# Designing a minibinder for a HicB-like antitoxin

The target is the HicB-like antitoxin of toxin-antitoxin system domain-containing protein from the Parcubacteria group.

Target sequence: MISFPSIKLTVNFIKDRKQVVAYSPALDISTVGKSEKHAKKRFQELVHIFLKDISERNVVAEVLTELGWRKITAPNRKSTWMPPDVHSINLKIPMVA

Starting binder sequence: MRRFPELLNLPEESENYGLFKVVRRERGERVAYVYIKNKKTGKVERLDDTPENEAKIFEYVKR

Modelled complex:
């Protein structure tokens, strides 16, 4: 089982009628819930499931590299994965009719 | 009109299962699949969005 240290990832929450979508740009996965709290809980479950899945299929390097993660080997020869650098900004956009 | 893949229309859970739809890009292609988590055992099954798996997914929705 792959173990990740405590890593901060950006999760976007998008309200869509009576549901909320949780999305991670770093993992390119999403899920939905009935509220932000529910979507957050379900998303945490999904991340665990997803990471276990790619670990068991031996495709962690392929998947994470494609998503922009970097494998870093420390001087003690331990390796870890670092997420891509994800930032958000506020943009003014025209509202179309 | 908002159009997600049909798998995004699945309920979040059924009586006995949690359902987690994934739509992402793999090697430049759009890929969709569902994780089915058994609420009692915690065991997870991955089902790709194929015609063969569609009937199986709907059975999990009923249970």
């Amino acid at each position: 089982m792959i173990s990740f240290p405590s890593i901060k990832l950006t999760v976007n929450f998008i309200k869509d009628r009576k549901q909320v979508v949780a999305y991670s740009p770093a993992l390119d996965i999403s899920t939905v819930g009935k509220s932000e709290k529910h979507a957050k809980k379900r998303f945490q479950e999904l991340v665990h499931i997803f990471l276990k899945d790619i670990s068991e299929r031996n495709v962690v390097a392929e998947v994470l590299t494609e998503l922009g993660w970097r494998k870093i080997t420390a001087p003690n020869r331990k390796s870890t994965w670092m997420p891509p650098d994800v930032h958000s900004i506020n943009l003014k956009i025209p509202m179309v009719a | 009109m908002r159009r997600f893949p049909e798998l995004l229309n699945l309920p979040e859970e059924s009586e006995n299962y949690g359902l987690f739809k994934v739509v992402r890009r793999e090697r430049g292609e759009r890929v969709a699949y569902v994780y089915i988590k058994n609420k009692k055992t915690g065991k997870v099954e991955r089902l790709d969005d194929t015609p063969e798996n569609e009937a199986k997914i709907f059975e999990y929705v009923k249970r």

Nothing here is measured experimentally: all structures and effects on binding are computed predictions.

## Around the target's Arg42 and Glu45

What happens if the binder changes glutamate 12 to leucine, leucine 19 to arginine and lysine 21 to proline? It becomes a poorer predicted binder, so the starting design remains the parent. Leu12 still rests on the target's Val32 and Arg42, but loses the contact with His38 and the backbone hydrogen bond to Arg42. Proline may also strain the binder's first strand.

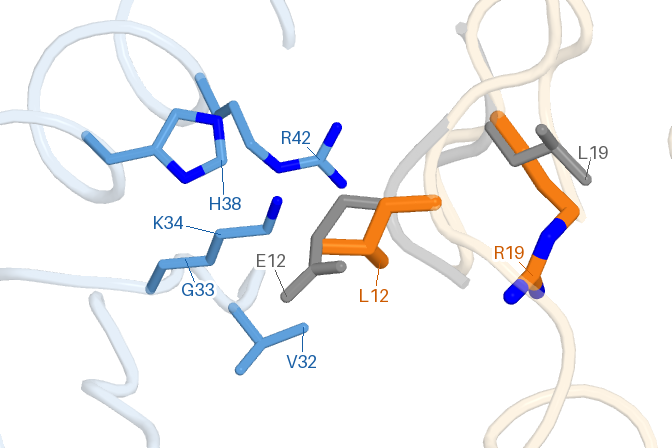
Glutamate 12 to leucine and leucine 19 to arginine, with old side chains gray, new ones orange and target residues, including Val32, His38 and Arg42, blue. Only one of the repeated predictions is pictured each time, with dashes for its possible hydrogen bonds; a bond that most other predictions lack is treated as absent in the text.

What if glutamate 12 to leucine comes with glycine 18 to lysine, phenylalanine 20 to histidine and glutamate 26 to methionine? This candidate is a better predicted binder and becomes the parent. The target's Glu45 gains a salt bridge from Lys18 and a hydrogen bond from His20, though the smaller ring no longer reaches target Ile49. Met26 lies against the target's Glu62 and Glu66, replacing a charge they may repel. Complementing these acids plausibly helps, but no mutation is isolated.

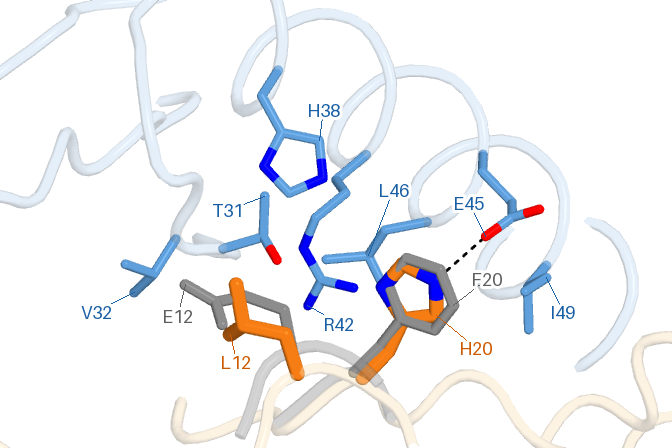
Phenylalanine 20 to histidine and glutamate 12 to leucine, with target Val32, Arg42, Glu45 and Ile49.

How do lysine 18 to serine, leucine 19 to asparagine and valine 44 to alanine fare? They give a far poorer predicted binder, which cannot be placed reliably on the target. Removing the charge that pairs with target Glu45 and trimming the side chain against target Ile49 may both contribute.

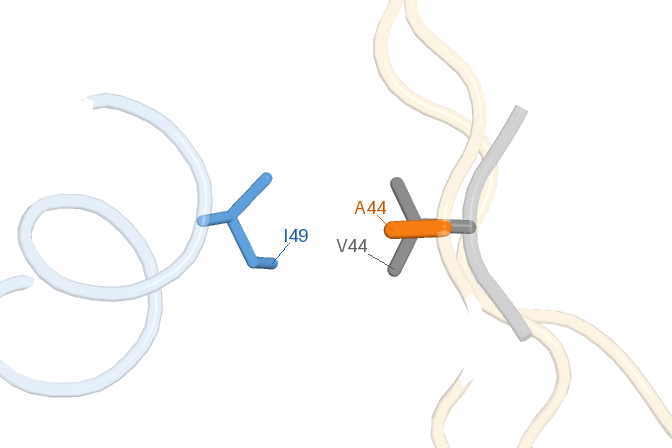
Valine 44 to alanine, laid onto the parent's pose beside target Ile49.

What about leucine 19 to lysine, lysine 21 to valine and arginine 25 to tyrosine? The result is a much poorer predicted binder. Positions 19 and 25 keep their backbone hydrogen bonds. Leu12 loses its bond to target Arg42 while His20 gains one to target Thr31, a trade that hardly explains so large a drop.

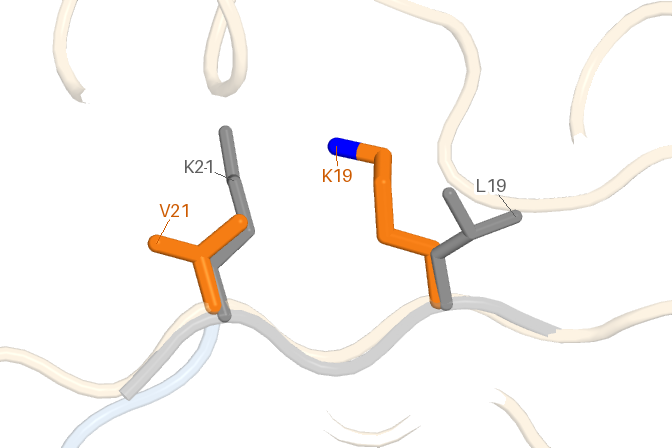
Leucine 19 to lysine and lysine 21 to valine, with no target residue near enough to draw.

What follows from leucine 12 to glutamate, lysine 21 to histidine, arginine 24 to lysine and tyrosine 35 to lysine? A far poorer predicted binder emerges, with no dependable binding position. The parent's Tyr35, on the second strand, covers the target's Leu46, Ile49 and Phe50 and hydrogen bonds to Asp53. Charged lysine probably suits that largely nonpolar patch badly.

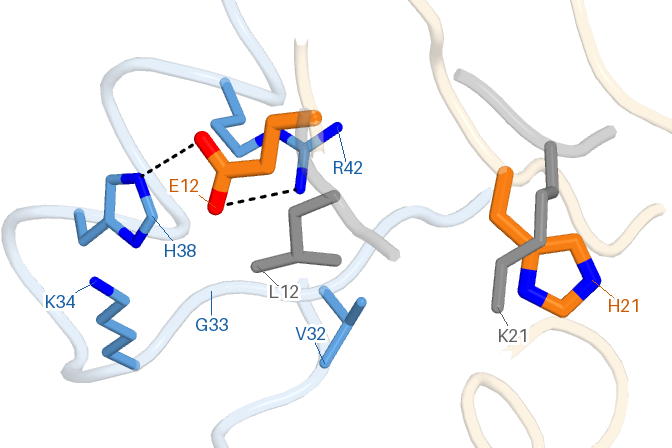
Leucine 12 to glutamate and lysine 21 to histidine, with target Val32, His38 and Arg42.

Where do leucine 8 to phenylalanine, leucine 19 to phenylalanine and histidine 20 to tyrosine lead? To a better predicted binder, which takes over as parent. Tyr20 reaches target Ile49, as phenylalanine does, while keeping histidine's hydrogen bond to target Glu45. Phe8, in the first helix, newly meets target Gln19, and Phe19 retains its backbone bond. Together these apparently outweigh the lost salt bridge between binder Lys37 and Glu45.

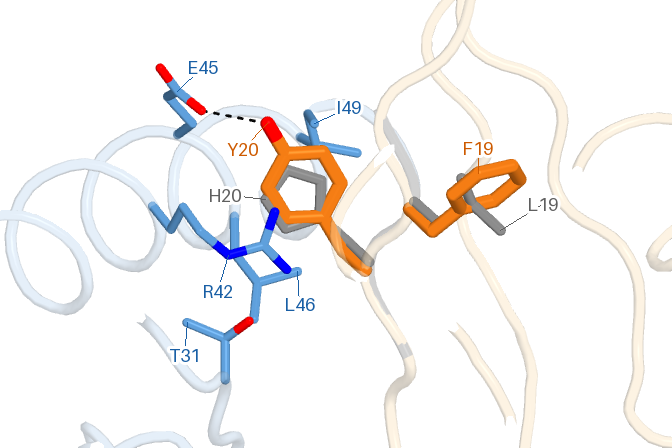
Histidine 20 to tyrosine and leucine 19 to phenylalanine, with target Arg42, Glu45, Leu46 and Ile49.

## The binder's strands and neighboring loops

What comes of phenylalanine 19 to methionine, valine 23 to lysine, arginine 24 to proline and valine 44 to alanine? The candidate is a poorer predicted binder. Arg24 leans on the target's Asp28 and Phe50, whereas Pro24 only grazes Asp28. Nearby Met26 also loses its packing, suggesting that proline disturbs the end of the first strand.

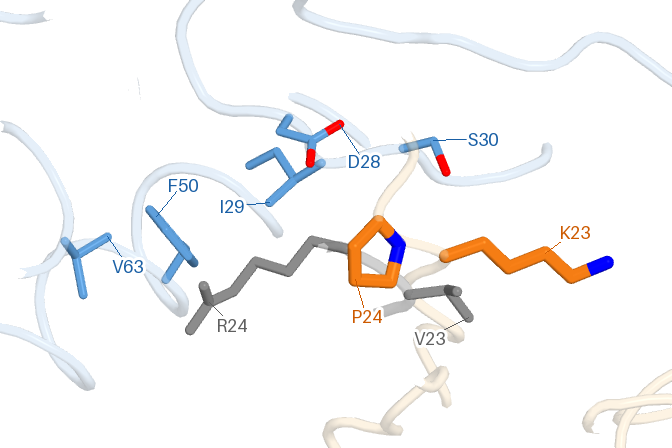
Arginine 24 to proline and valine 23 to lysine, with target Asp28, Ser30 and Phe50.

And arginine 2 to lysine, phenylalanine 19 to tyrosine, valine 22 to isoleucine and valine 44 to alanine? These also make a poorer predicted binder. Ile22 fits more closely against the target's Ile29 and Leu46, but Lys2 drops arginine's salt bridge to target Asp16. Ala44 still touches target Ile49, though with less surface to offer.

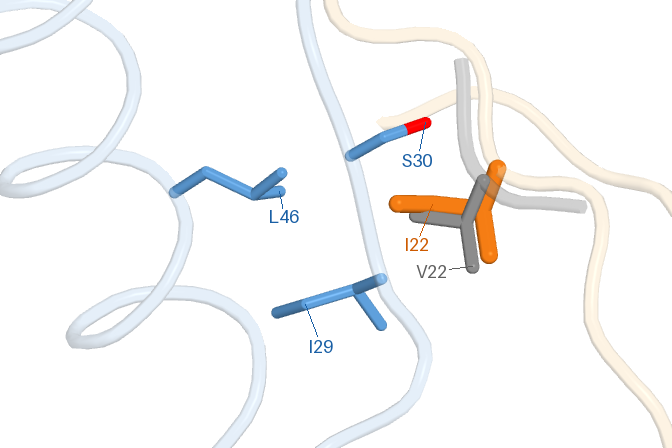
Valine 22 to isoleucine, with target Ile29, Ser30 and Leu46.

How does the parent respond to arginine 3 to lysine, leucine 12 to isoleucine, lysine 18 to arginine and arginine 25 to glutamate? It yields a poorer predicted binder. Ile12 adds contact with target His38, but Arg18 loses the salt bridge to target Glu45, and Glu25 the backbone bond to target Asp28. Keeping a charge need not keep its pairing.

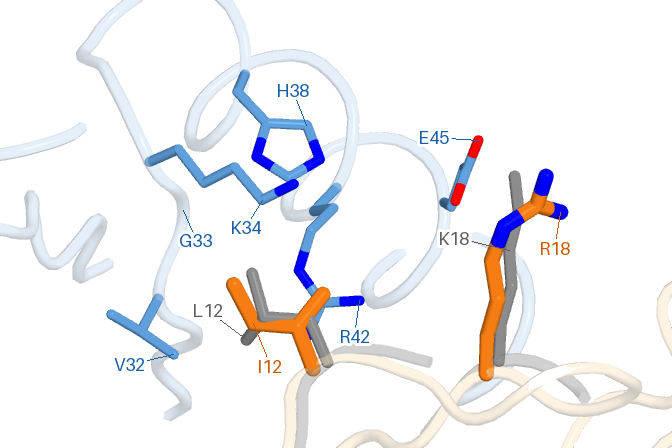
Leucine 12 to isoleucine and lysine 18 to arginine, with target Val32, His38, Arg42 and Glu45.

## Around the target's Ile49 and Asp53

What do arginine 3 to histidine, phenylalanine 4 to leucine, valine 44 to isoleucine and arginine 46 to asparagine produce? A poorer predicted binder. On the third strand, Asn46 avoids a like charge beside target Arg57, but exchanges the salt bridge to target Asp53 for a hydrogen bond. Leu4 also lets go of target Val21, and either loss could matter.

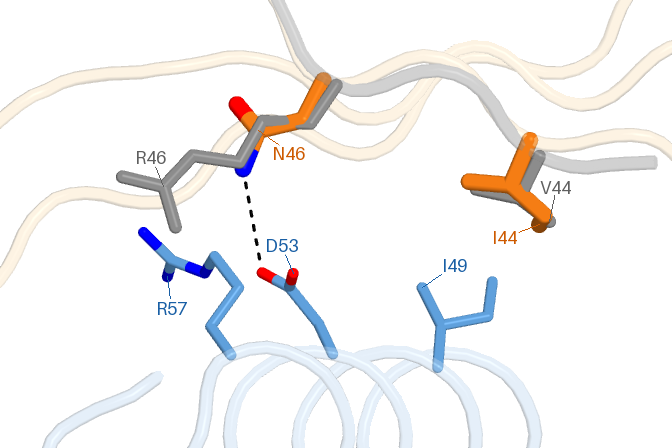
Arginine 46 to asparagine and valine 44 to isoleucine, with target Ile49, Asp53 and Arg57.

What is the effect of arginine 24 to valine, tyrosine 35 to glutamine and arginine 46 to aspartate? This is a much poorer predicted binder, and its placement is uncertain. The mutations replace side chains that cover target Phe50 and would set an acid opposite target Asp53, probably combining lost packing with repulsion.

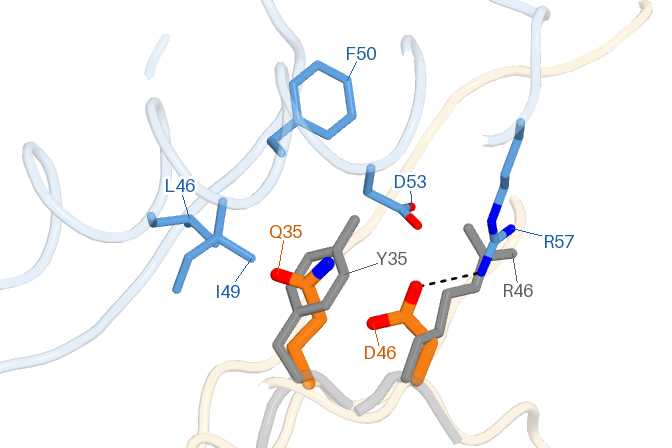
Tyrosine 35 to glutamine and arginine 46 to aspartate, with target Ile49, Phe50, Asp53 and Arg57.

How about proline 5 to arginine, tyrosine 20 to phenylalanine, methionine 26 to glutamate and phenylalanine 58 to leucine? The candidate is about as good a predicted binder as the parent, which stays. Phe20 preserves the ring's packing, and binder Lys37 regains its salt bridge to target Glu45, perhaps offsetting the missing hydroxyl. Positions 5 and 58 make no lasting target contact, and losing Met26's packing appears tolerable here.

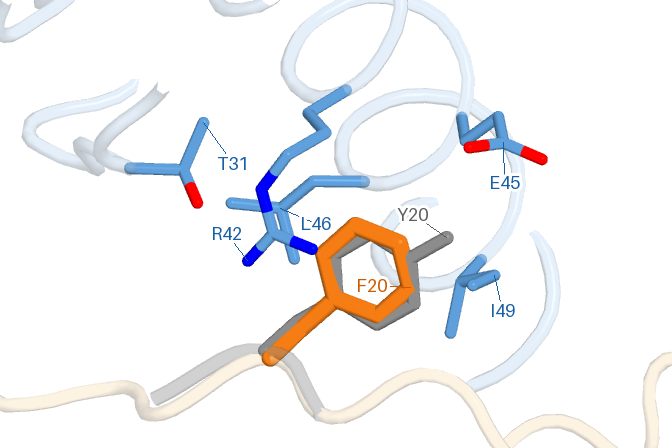
Tyrosine 20 to phenylalanine, with target Arg42, Glu45, Leu46 and Ile49.

## The target's Val32 and the adjoining helix

What results from leucine 12 to phenylalanine, valine 22 to glutamine and tyrosine 35 to phenylalanine? A far poorer predicted binder, although Phe12 and Gln22 touch more of the target. Phe12 loses the backbone bond to target Arg42, Phe35 lacks the hydroxyl that bonds to target Asp53, and binder Met26 and Arg27 release target Glu62. Polar Gln22 may also sit uneasily among nonpolar neighbors.

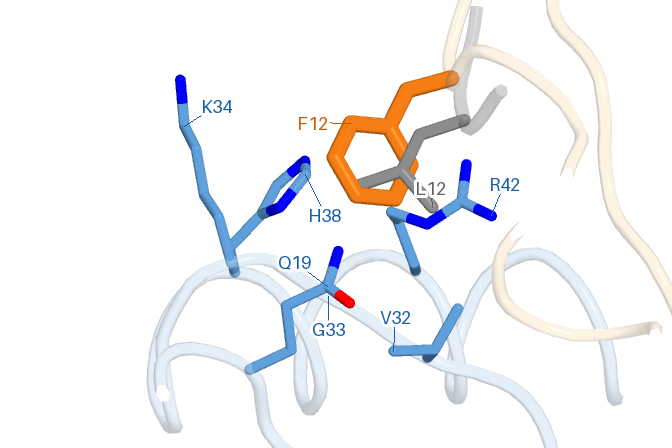
Leucine 12 to phenylalanine, with target Val32, Lys34, His38 and Arg42.

What if leucine 12 to phenylalanine instead accompanies phenylalanine 8 to glutamine, valine 22 to alanine and arginine 27 to serine? Again the predicted binder is far poorer. The same backbone bond disappears, hinting that the bulky ring shifts its loop. Gln8 leaves target Gln19, and the salt bridges to the target's Glu45 and Glu62 are gone.

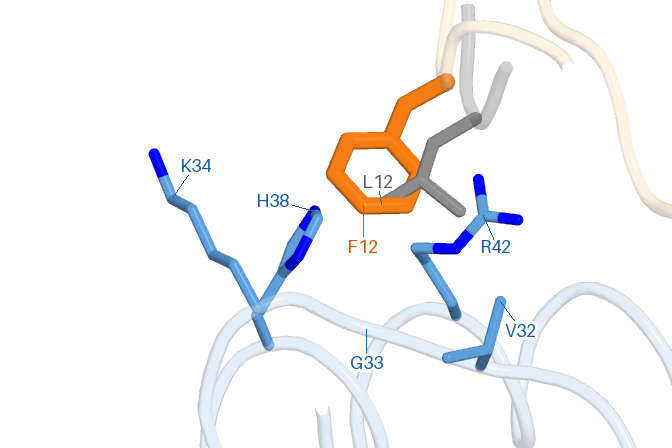
Leucine 12 to phenylalanine, with target Val32, Gly33, Lys34, His38 and Arg42.

How does a candidate with leucine 7 to isoleucine, tyrosine 20 to alanine, arginine 24 to lysine and methionine 26 to glutamine compare? It is a much poorer predicted binder, without a trustworthy docking position. Alanine cannot span the target helix from Arg42 to Ile49 as the ring does, a likely contributor.

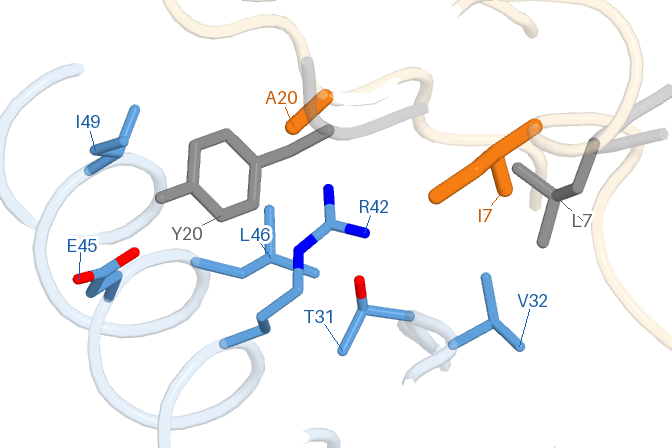
Tyrosine 20 to alanine and leucine 7 to isoleucine, with target Val32, Arg42, Glu45 and Ile49.

What happens with leucine 7 to phenylalanine, tyrosine 20 to valine and glycine 28 to aspartate? These too give a far poorer predicted binder whose placement is unresolved. Valine is nonpolar but probably too short to replace the ring, and the new aspartate may repel target Glu66.

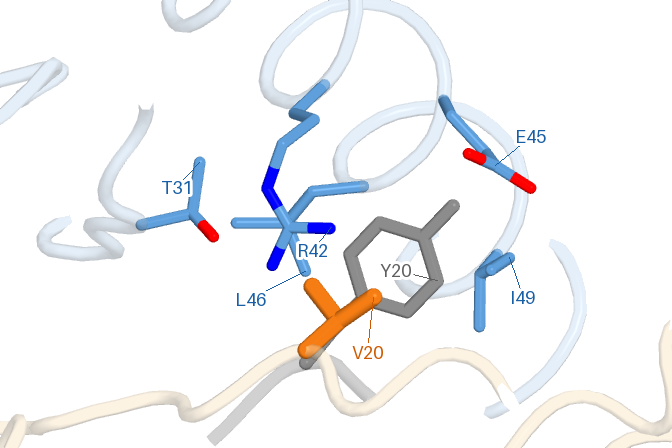
Tyrosine 20 to valine, with target Arg42, Glu45, Leu46 and Ile49.

Where do arginine 3 to proline, leucine 12 to alanine, glycine 28 to glutamate and valine 44 to leucine leave the design? As a predicted binder, it is far poorer. Ala12 keeps its backbone bond but no longer reaches the target's Val32 and Gly33. Binder Arg24 leaves target Phe50, and Met26 loses its packing. New contacts near the binder's amino terminus evidently do not compensate.

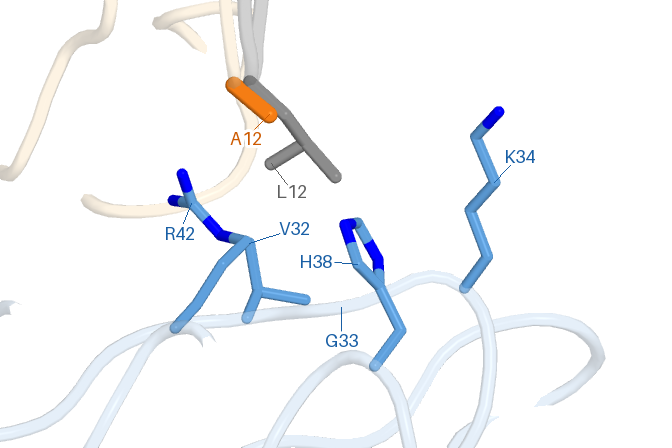
Leucine 12 to alanine, with target Val32, Gly33 and Arg42.

## The whole interface

The best design, a far better predicted binder than the start, has a confidently modelled interface. It carries leucine 8 to phenylalanine, glutamate 12 to leucine, glycine 18 to lysine, leucine 19 to phenylalanine, phenylalanine 20 to tyrosine and glutamate 26 to methionine.

Final sequence: MRRFPELFNLPLESENYKFYKVVRRMRGERVAYVYIKNKKTGKVERLDDTPENEAKIFEYVKR

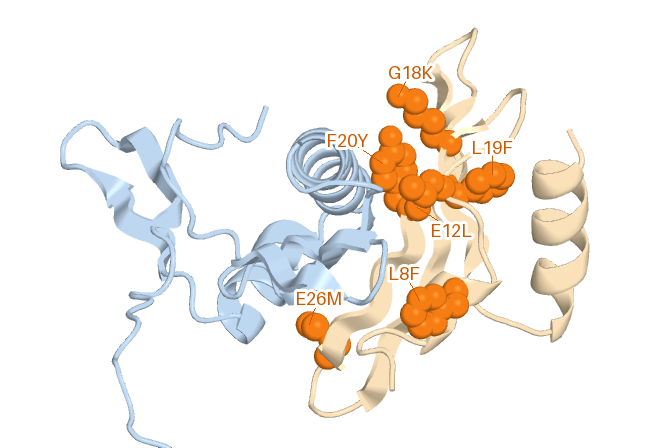
The final complex, with the target pale blue, the binder pale orange and side chains that differ from the start as orange spheres.

Because the mutations come in groups, individual preferences are inferences. The predictions favor aromatic rings at binder positions 20 and 35 over the target's Leu46 and Ile49: tyrosine or phenylalanine at 20, and tyrosine at 35. Around them, they favor positive side chains facing target acids, pairing Lys18 with Glu45, Arg46 with Asp53, Arg27 with Glu62 and Arg2 with Asp16. Leucine at 12 combines packing with a backbone bond, while binder Phe4, Phe8, Arg24, Val44 and the more replaceable Met26 extend the contact.

The predictions disfavor candidates with small residues at 20, lysine or glutamine at 35, phenylalanine or alanine at 12, proline in the first strand, or acids at 28 and 46. Extra packing tends not to pay when hydrogen bonds and salt bridges are lost along the way.